# Tuning a minibinder against an HPt domain protein

The target is an HPt domain-containing protein from Cloacibacillus evryensis.

Target sequence: MNINRLQQAGIDYKGGLARFLGDQELYEMVLMAFLTDDNLEKARLALGRGDREALFSCAHELKGSSGNSNMTGLYAASCELVSLLRGGADIGGAETAAGFARFEKAYTAAREGIKEASEA

Starting binder: SEEEKLAELVARLFRIFIVQAEESGDPESFEEYKKQFISNAENITGMSEEEIEEFFDILIKLYNKFFAKIND

The predicted pose of the binder on its target:
Amino acid sequence: MNINRLQQAGIDYKGGLARFLGDQELYEMVLMAFLTDDNLEKARLALGRGDREALFSCAHELKGSSGNSNMTGLYAASCELVSLLRGGADIGGAETAAGFARFEKAYTAAREGIKEASEA
Amino acid sequence: SEEEKLAELVARLFRIFIVQAEESGDPESFEEYKKQFISNAENITGMSEEEIEEFFDILIKLYNKFFAKIND
């Protein structure tokens, strides 16, 4: 995969590879598997219907998986959204909307980065 | 065989899990690392969570038998 493209997408490849004990093939398979993730779509639907618990669940799930794969951009945005919701931010409020926008941007960047980095 | 390839992938993910769990030493981190192991294995292999948990139970018993116990 194109490592520079991954880094531009908020994926710290060197740190992730170290976490995977230098198993480059396996680490890249885990990154590619992210393309099947549906948590952003679920989160978008949850936000649209005001479902705080479902939105929190999606953000918390992505915090865990992005941390494991060293997707540092998405990890940071997921942590922020988790903190806003845990702190009682109104799901229909401006803080939640702004936090969700950053979360969506980071998620989309990671997904597009993985797609482009896997193209020969 | 395809089954051998899937088992190999699960075993490689289990090795990563073991190293992370041993470096942490924290019971709460153990459950998070196990969760990520299961998720990664599901996503890569297409195996069900139930099948992966069975594989995990076998591997953890063998590991504890021959090496250091993680849950101690």

Every structure and outcome here is a computational prediction, not a measurement.

Candidate 1. The substitution I44V shortens Ile44, in the binder's second helix, which rests against the target's Met29 and Val30. When it is introduced, the complex is predicted to be weaker, and the starting design remains the current lead. Val44 reaches the same two residues, and binder Asn43 settles against target Ala33. With one less methyl group, valine probably fills this hydrophobic patch less completely.

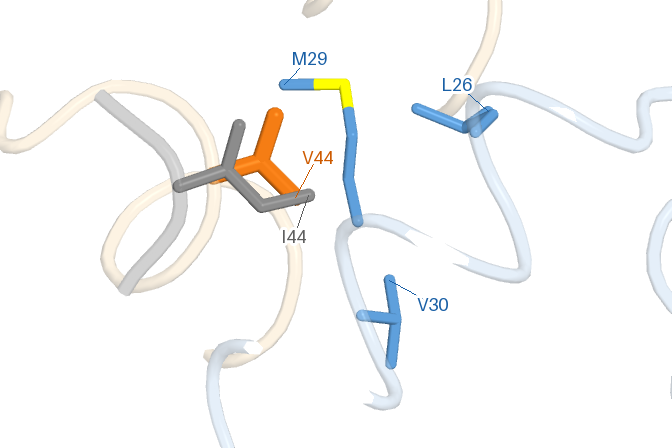
I44V with target Leu26, Met29 and Val30; close-ups show the old side chain in gray, the new one in orange and target residues in blue. Only one of the repeated predictions is pictured each time, with dashes for its possible hydrogen bonds; some don't hold up in repeat predictions, and the text doesn't count them.

Candidate 2. N43G removes the side chain of the neighboring Asn43, which only grazes target Ala33. With N43G, the binder is expected to grip the target about the same, so the substitution is not kept. Glycine makes similarly faint contact, suggesting that the asparagine contributes little.

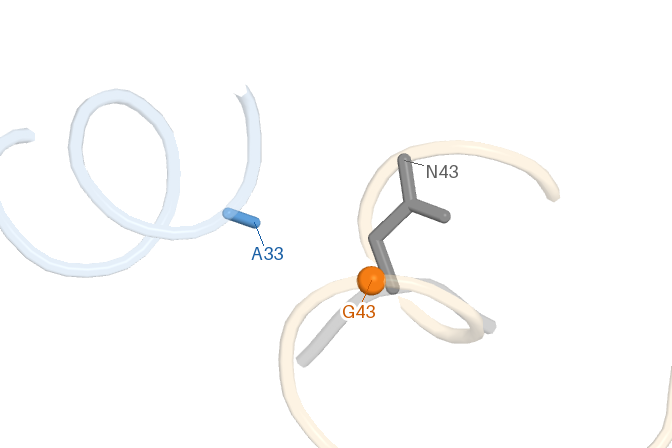
N43G beside target Ala33.

Candidate 3. Y33E puts an acid in place of Tyr33, a second-helix residue with no consistent target contact. The prediction: likely a better binder than the current lead, which it replaces. Glu33 forms a salt bridge with target Arg19, and binder Gln20 now lies against that arginine and hydrogen-bonds to it. The charge pair may hold the flexible arginine where both binder helices can engage it.

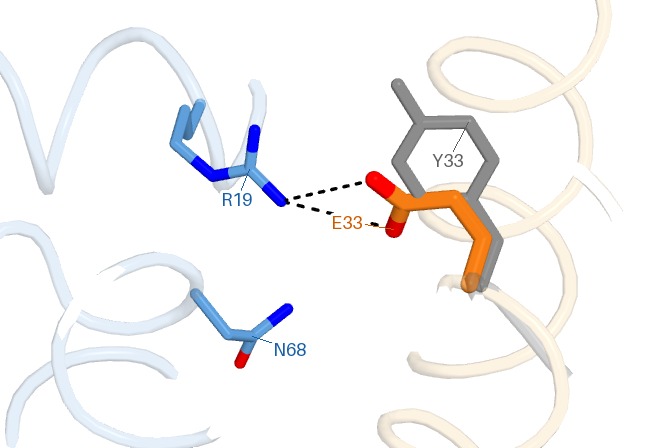
Y33E with target Arg19 and Asn68.

Candidate 4. V19A trims a first-helix valine that sits against target Leu21, while E33M replaces the glutamate paired with target Arg19. Together they appear detrimental to predicted binding and are dropped. Ala19 still meets Leu21, but Met33 has no salt bridge and only brushes target Asn68. Binder Gln20 and Phe37 pick up contacts with Asn68 as Gln36 and Asn40 lose theirs, and binder Lys35 parts from target Glu61. Lost charge pairing is a plausible cause, though the two substitutions cannot be separated.

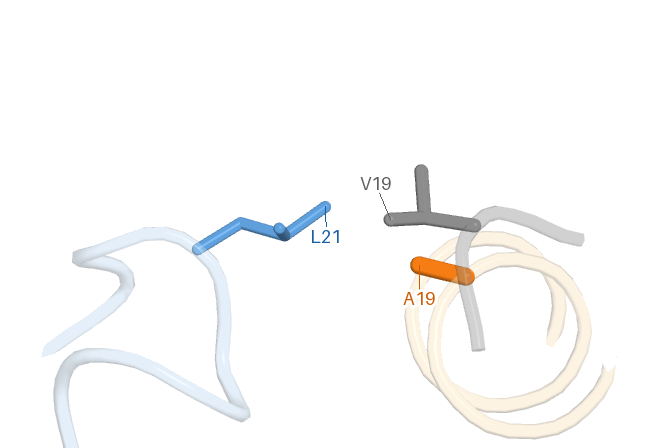
V19A beside target Leu21.

Candidate 5. R15F changes first-helix Arg15, which leans on target Leu21. N40G changes second-helix Asn40, which touches target Val30 and hydrogen-bonds to Asn68. When both are introduced, the modelled complex is far weaker, and neither is kept. The binder cannot be placed reliably, so its new contacts are unknown. Glycine gives up the side-chain hydrogen bond and may loosen the helix, but the phenylalanine could also be responsible.

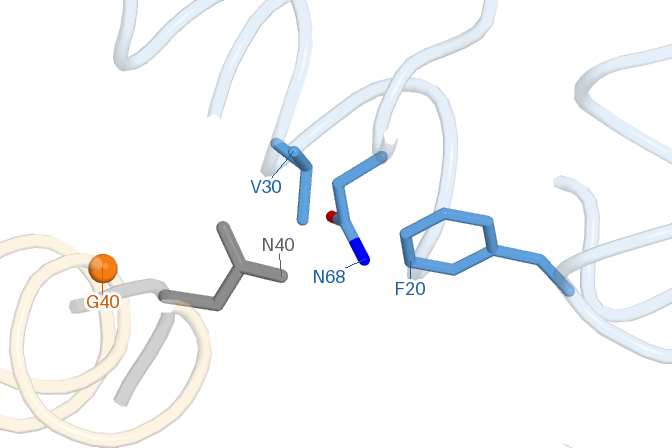
N40G, overlaid on the earlier design's pose, with target Phe20, Val30 and Asn68.

Candidate 6. E8D shortens a first-helix glutamate with no regular target partner, and I44V shortens the isoleucine on target Met29 and Val30. With this pair, the binder is predicted to grip the target worse, and the current lead stands. Asp8 stays out of the interface, while Val44 touches target Leu26 and Met29. Given candidate 1, the valine is the likelier cause.

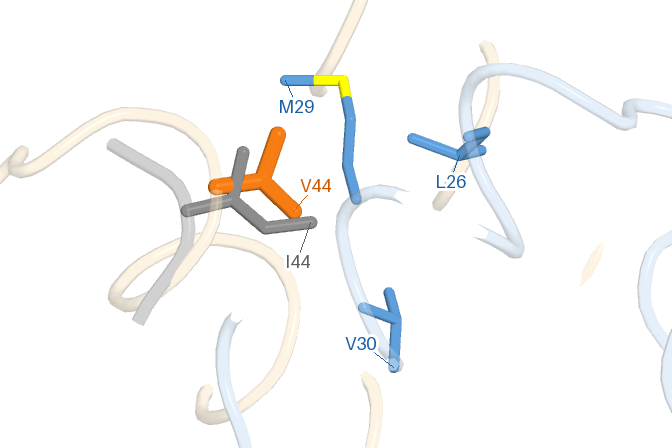
I44V with target Leu26, Met29 and Val30.

Candidate 7. Q36N takes one methylene out of Gln36, which reaches from the second helix to target Gly64 and Asn68. The computed verdict: likely a poorer binder than the current lead, so glutamine stays. Asn36 holds on to Asn68 but loses Gly64, while binder Gln20 gains a hydrogen bond to the backbone of target Arg19. Since the amide group is retained, side-chain length seems to be what matters.

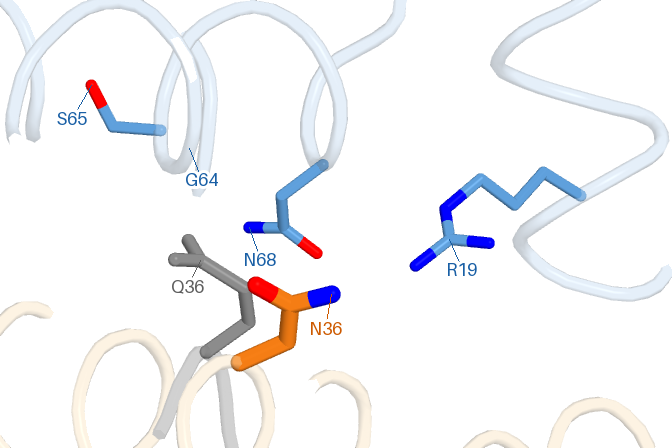
Q36N with target Arg19, Gly64, Ser65 and Asn68.

Candidate 8. R15E reverses the charge of binder Arg15, which lies along target Leu21. The substitution appears detrimental to modelled binding and is set aside. Glu15 hardly reaches the leucine. Arginine's long hydrocarbon stem probably offers a packing surface that the shorter glutamate cannot match, and an added negative charge may be unwelcome near target Asp23.

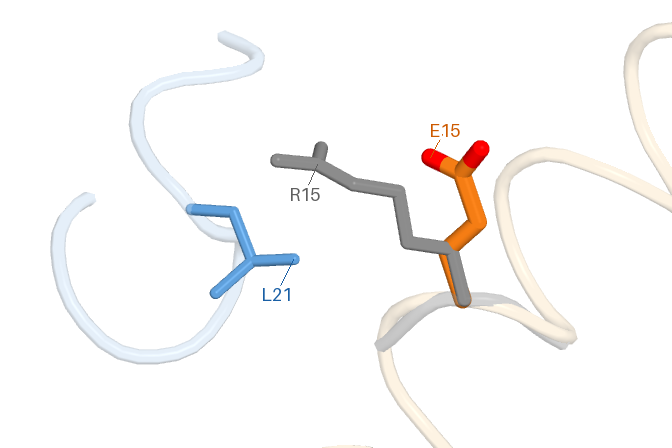
R15E beside target Leu21.

Candidate 9. R12H replaces the first-helix arginine that forms salt bridges with target Asp23 and Glu25, and Q36T replaces the glutamine on target Gly64 and Asn68. When the two are introduced, the complex is predicted to be much weaker, and both are discarded. No dependable binding geometry emerges. Histidine is mostly neutral and threonine is short, so each could remove an anchor, but their individual effects are unresolved.

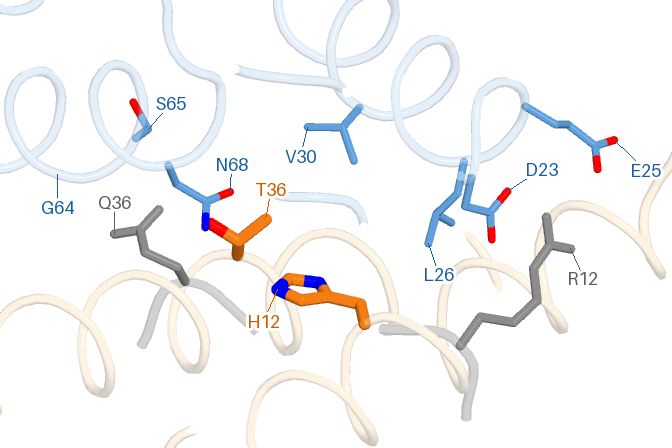
R12H and Q36T, overlaid on the earlier design's pose, with target Asp23, Glu25, Leu26, Val30, Gly64, Ser65 and Asn68.

Candidate 10. Q20K puts lysine in place of first-helix Gln20, which rests against target Arg19 and hydrogen-bonds to it. With Q20K, the binder is expected to grip the target far worse, and the current lead is unchanged. Lys20 still touches the arginine, but the hydrogen bond is gone and two positive charges now sit close together. Repulsion in place of a favorable polar contact likely explains the drop.

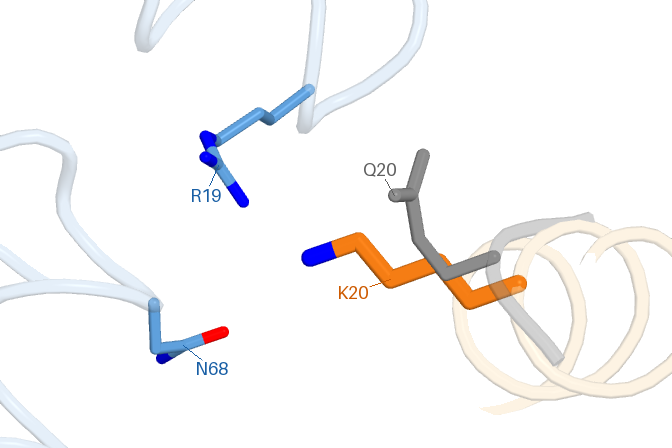
Q20K with target Arg19 and Asn68.

Candidate 11. L13F enlarges first-helix Leu13, which contacts target Leu26. The prediction for L13F: likely a poorer binder than the current lead, so leucine is retained. Phe13 touches both Leu26 and Val30, binder Glu33 gains a hydrogen bond to target Asn68, and binder Gln36 gains one to the backbone of target Ser65. These contacts do not explain the result, a reminder that a busier interface need not be a better one.

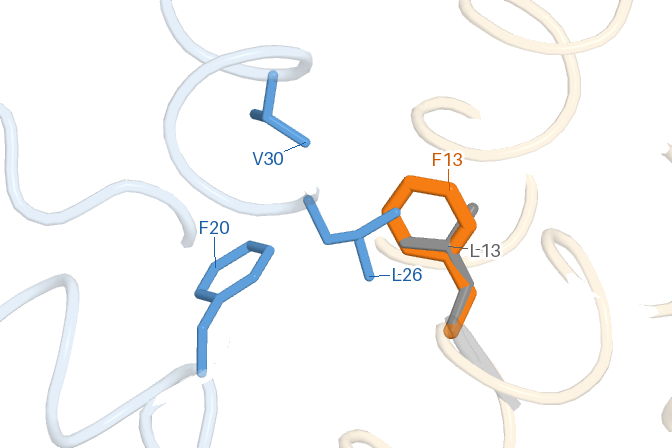
L13F with target Phe20, Leu26 and Val30.

Candidate 12. Q20R swaps binder Gln20, the hydrogen-bond partner of target Arg19, for arginine. This appears detrimental to predicted binding and is not carried forward. Arg20 hydrogen-bonds to target Asn68 and to the backbone of Arg19, but it also brings a positive charge near Arg19, whose salt bridge with binder Glu33 disappears. As with lysine, like charges are the probable problem, with the new hydrogen bonds perhaps softening the penalty.

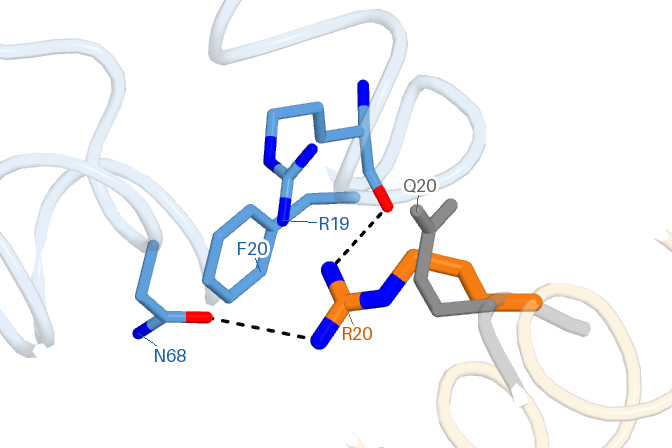
Q20R with target Arg19, Phe20 and Asn68.

Candidate 13. L13R and I44S put polar side chains in place of binder Leu13, on target Leu26, and binder Ile44, on target Met29 and Val30. When they are introduced, the computed complex is far weaker, and the current lead holds. The binder's position is too uncertain to read contacts from. A charge and a small hydroxyl group are probably poor partners for this nonpolar surface, although neither can be singled out.

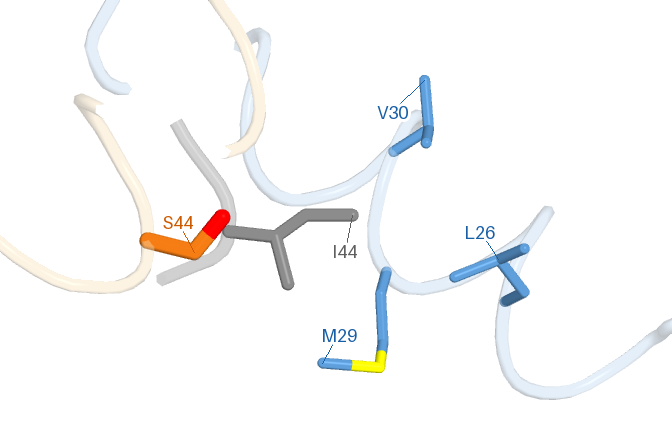
I44S, overlaid on the earlier design's pose, with target Leu26, Met29 and Val30.

Candidate 14. L13Q and I44V alter the same two binder residues, which between them cover target Leu26, Met29 and Val30. With these substitutions, the binder is predicted to grip the target much worse, and neither is adopted. Val44 contacts all three residues, but Gln13 only skims target Phe20, Leu26 and Val30. The loss exceeds those of the earlier I44V candidates, suggesting that a polar residue at position 13 carries its own cost.

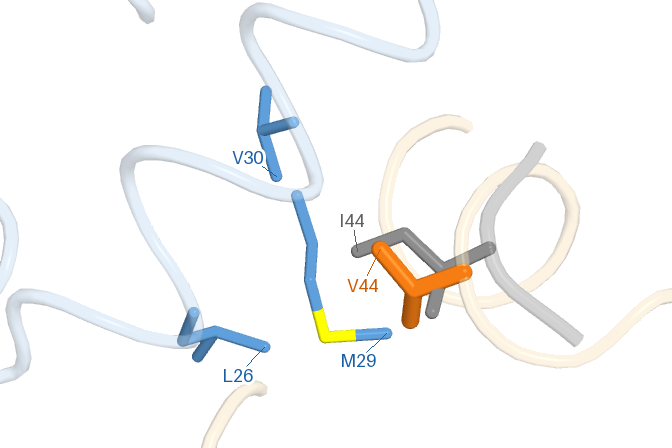
I44V with target Leu26, Met29 and Val30.

Candidate 15. I44Y places an aromatic ring where the binder's isoleucine meets target Met29 and Val30. The modelled result: likely a far poorer binder than the current lead, which keeps Ile44. There is no trustworthy arrangement of the complex to inspect. Tyrosine may be too bulky for the space, or its hydroxyl may be hard to bury. Taken with the valine results, this points to a narrow size preference.

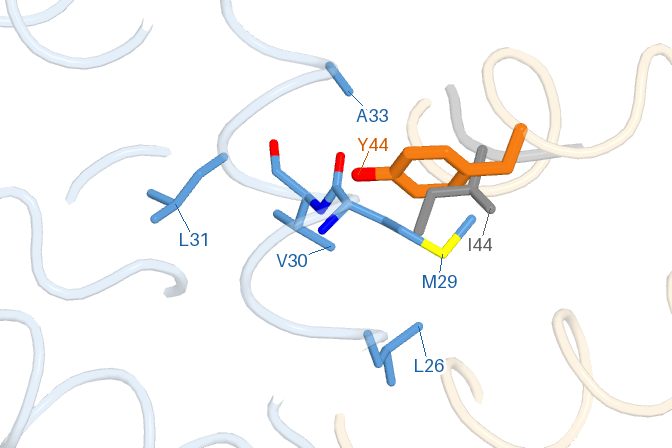
I44Y, overlaid on the earlier design's pose, with target Leu26, Met29, Val30, Leu31 and Ala33.

Candidate 16. E32Q neutralizes a second-helix glutamate that just grazes target Gly64, and I44L reshapes the side chain on target Met29 and Val30. The pair appears inconsequential for predicted binding and is not kept. Gln32 lightly brushes target His60 and Gly64, Leu44 preserves both of isoleucine's contacts, and binder Arg12 adds one with target Leu26. Unless the two effects cancel, leucine probably serves because it matches isoleucine in size and hydrophobicity.

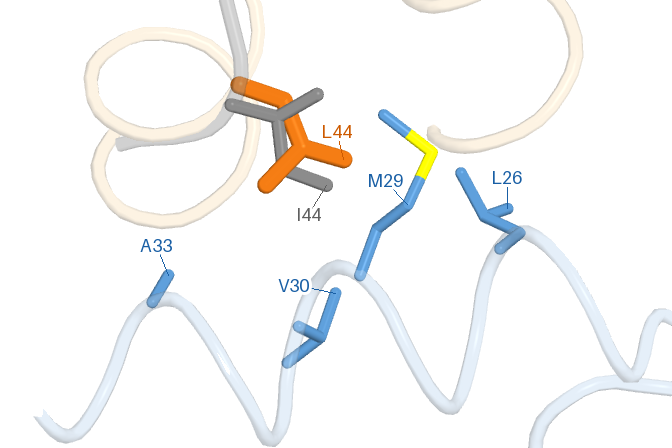
I44L with target Leu26, Met29, Val30 and Ala33.

Candidate 17. K35R exchanges one positive residue for another in the second helix, where Lys35 forms a salt bridge with target Glu61. When it is introduced, the predicted strength of the complex is about the same, and lysine stays. Arg35 makes no consistent target contact. The salt bridge therefore seems to add little, as is common for charge pairs exposed to water.

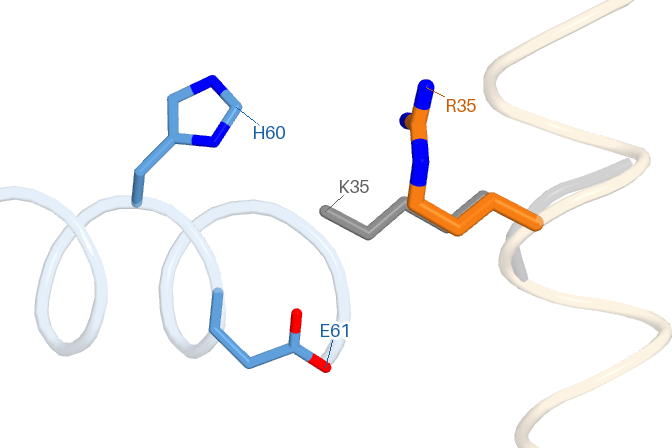
K35R with target His60 and Glu61.

Candidate 18. I16V shortens first-helix Ile16, which sits against target Phe20 and Leu21, while S24A replaces a serine in the same helix that has no lasting target contact. Together they appear beneficial to predicted binding, and this candidate becomes the current lead. Val16 keeps both partners and Ala24 gains none, so the contacts leave the gain unexplained. Valine might fit more comfortably, or alanine might stabilize the helix, but neither is tested alone.

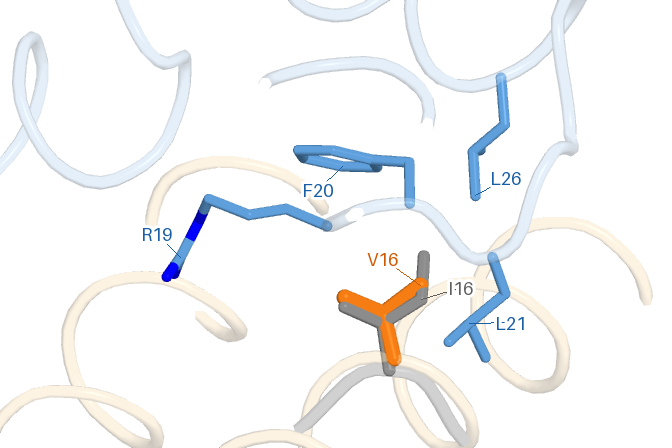
I16V with target Arg19, Phe20, Leu21 and Leu26.

The best design overall is candidate 18, which carries I16V, S24A and Y33E. It is predicted to bind far better than the starting design, and its interface is modelled with confidence.

Final binder: SEEEKLAELVARLFRVFIVQAEEAGDPESFEEEKKQFISNAENITGMSEEEIEEFFDILIKLYNKFFAKIND

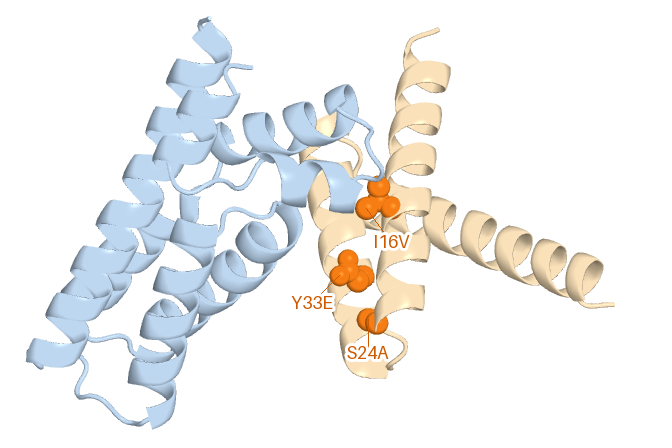
The whole final complex, with the target in pale blue, the binder in pale orange and the side chains changed by I16V, S24A and Y33E as orange spheres.

So what does this target want from a binder? The predictions favor medium-sized aliphatic side chains over its Leu26, Met29 and Val30, a patch the binder covers with Leu9, Leu13 and Ile44. Leucine does best among the residues tried at position 13, and isoleucine or apparently leucine suits position 44. Aromatic rings at either site, valine at 44 and combinations that add polar groups all fare worse. The target's Phe20 and Leu21 form a second nonpolar patch, covered by binder Arg15, Val16 and Val19. Here arginine is favored over glutamate at 15, and Val16 is favored in combination with Ala24.

Around target Arg19, the predictions favor an acid at binder position 33 and a neutral hydrogen-bonding glutamine at 20, where positive charge is best avoided. They also favor glutamine's full reach from position 36 to target Gly64 and Asn68. Binder Arg12, paired with target Asp23 and Glu25, and binder Asn40, bonded to target Asn68, look worth preserving, though that evidence comes only from double substitutions. Binder positions 32, 35 and 43 seem more forgiving, at least for the substitutions tried.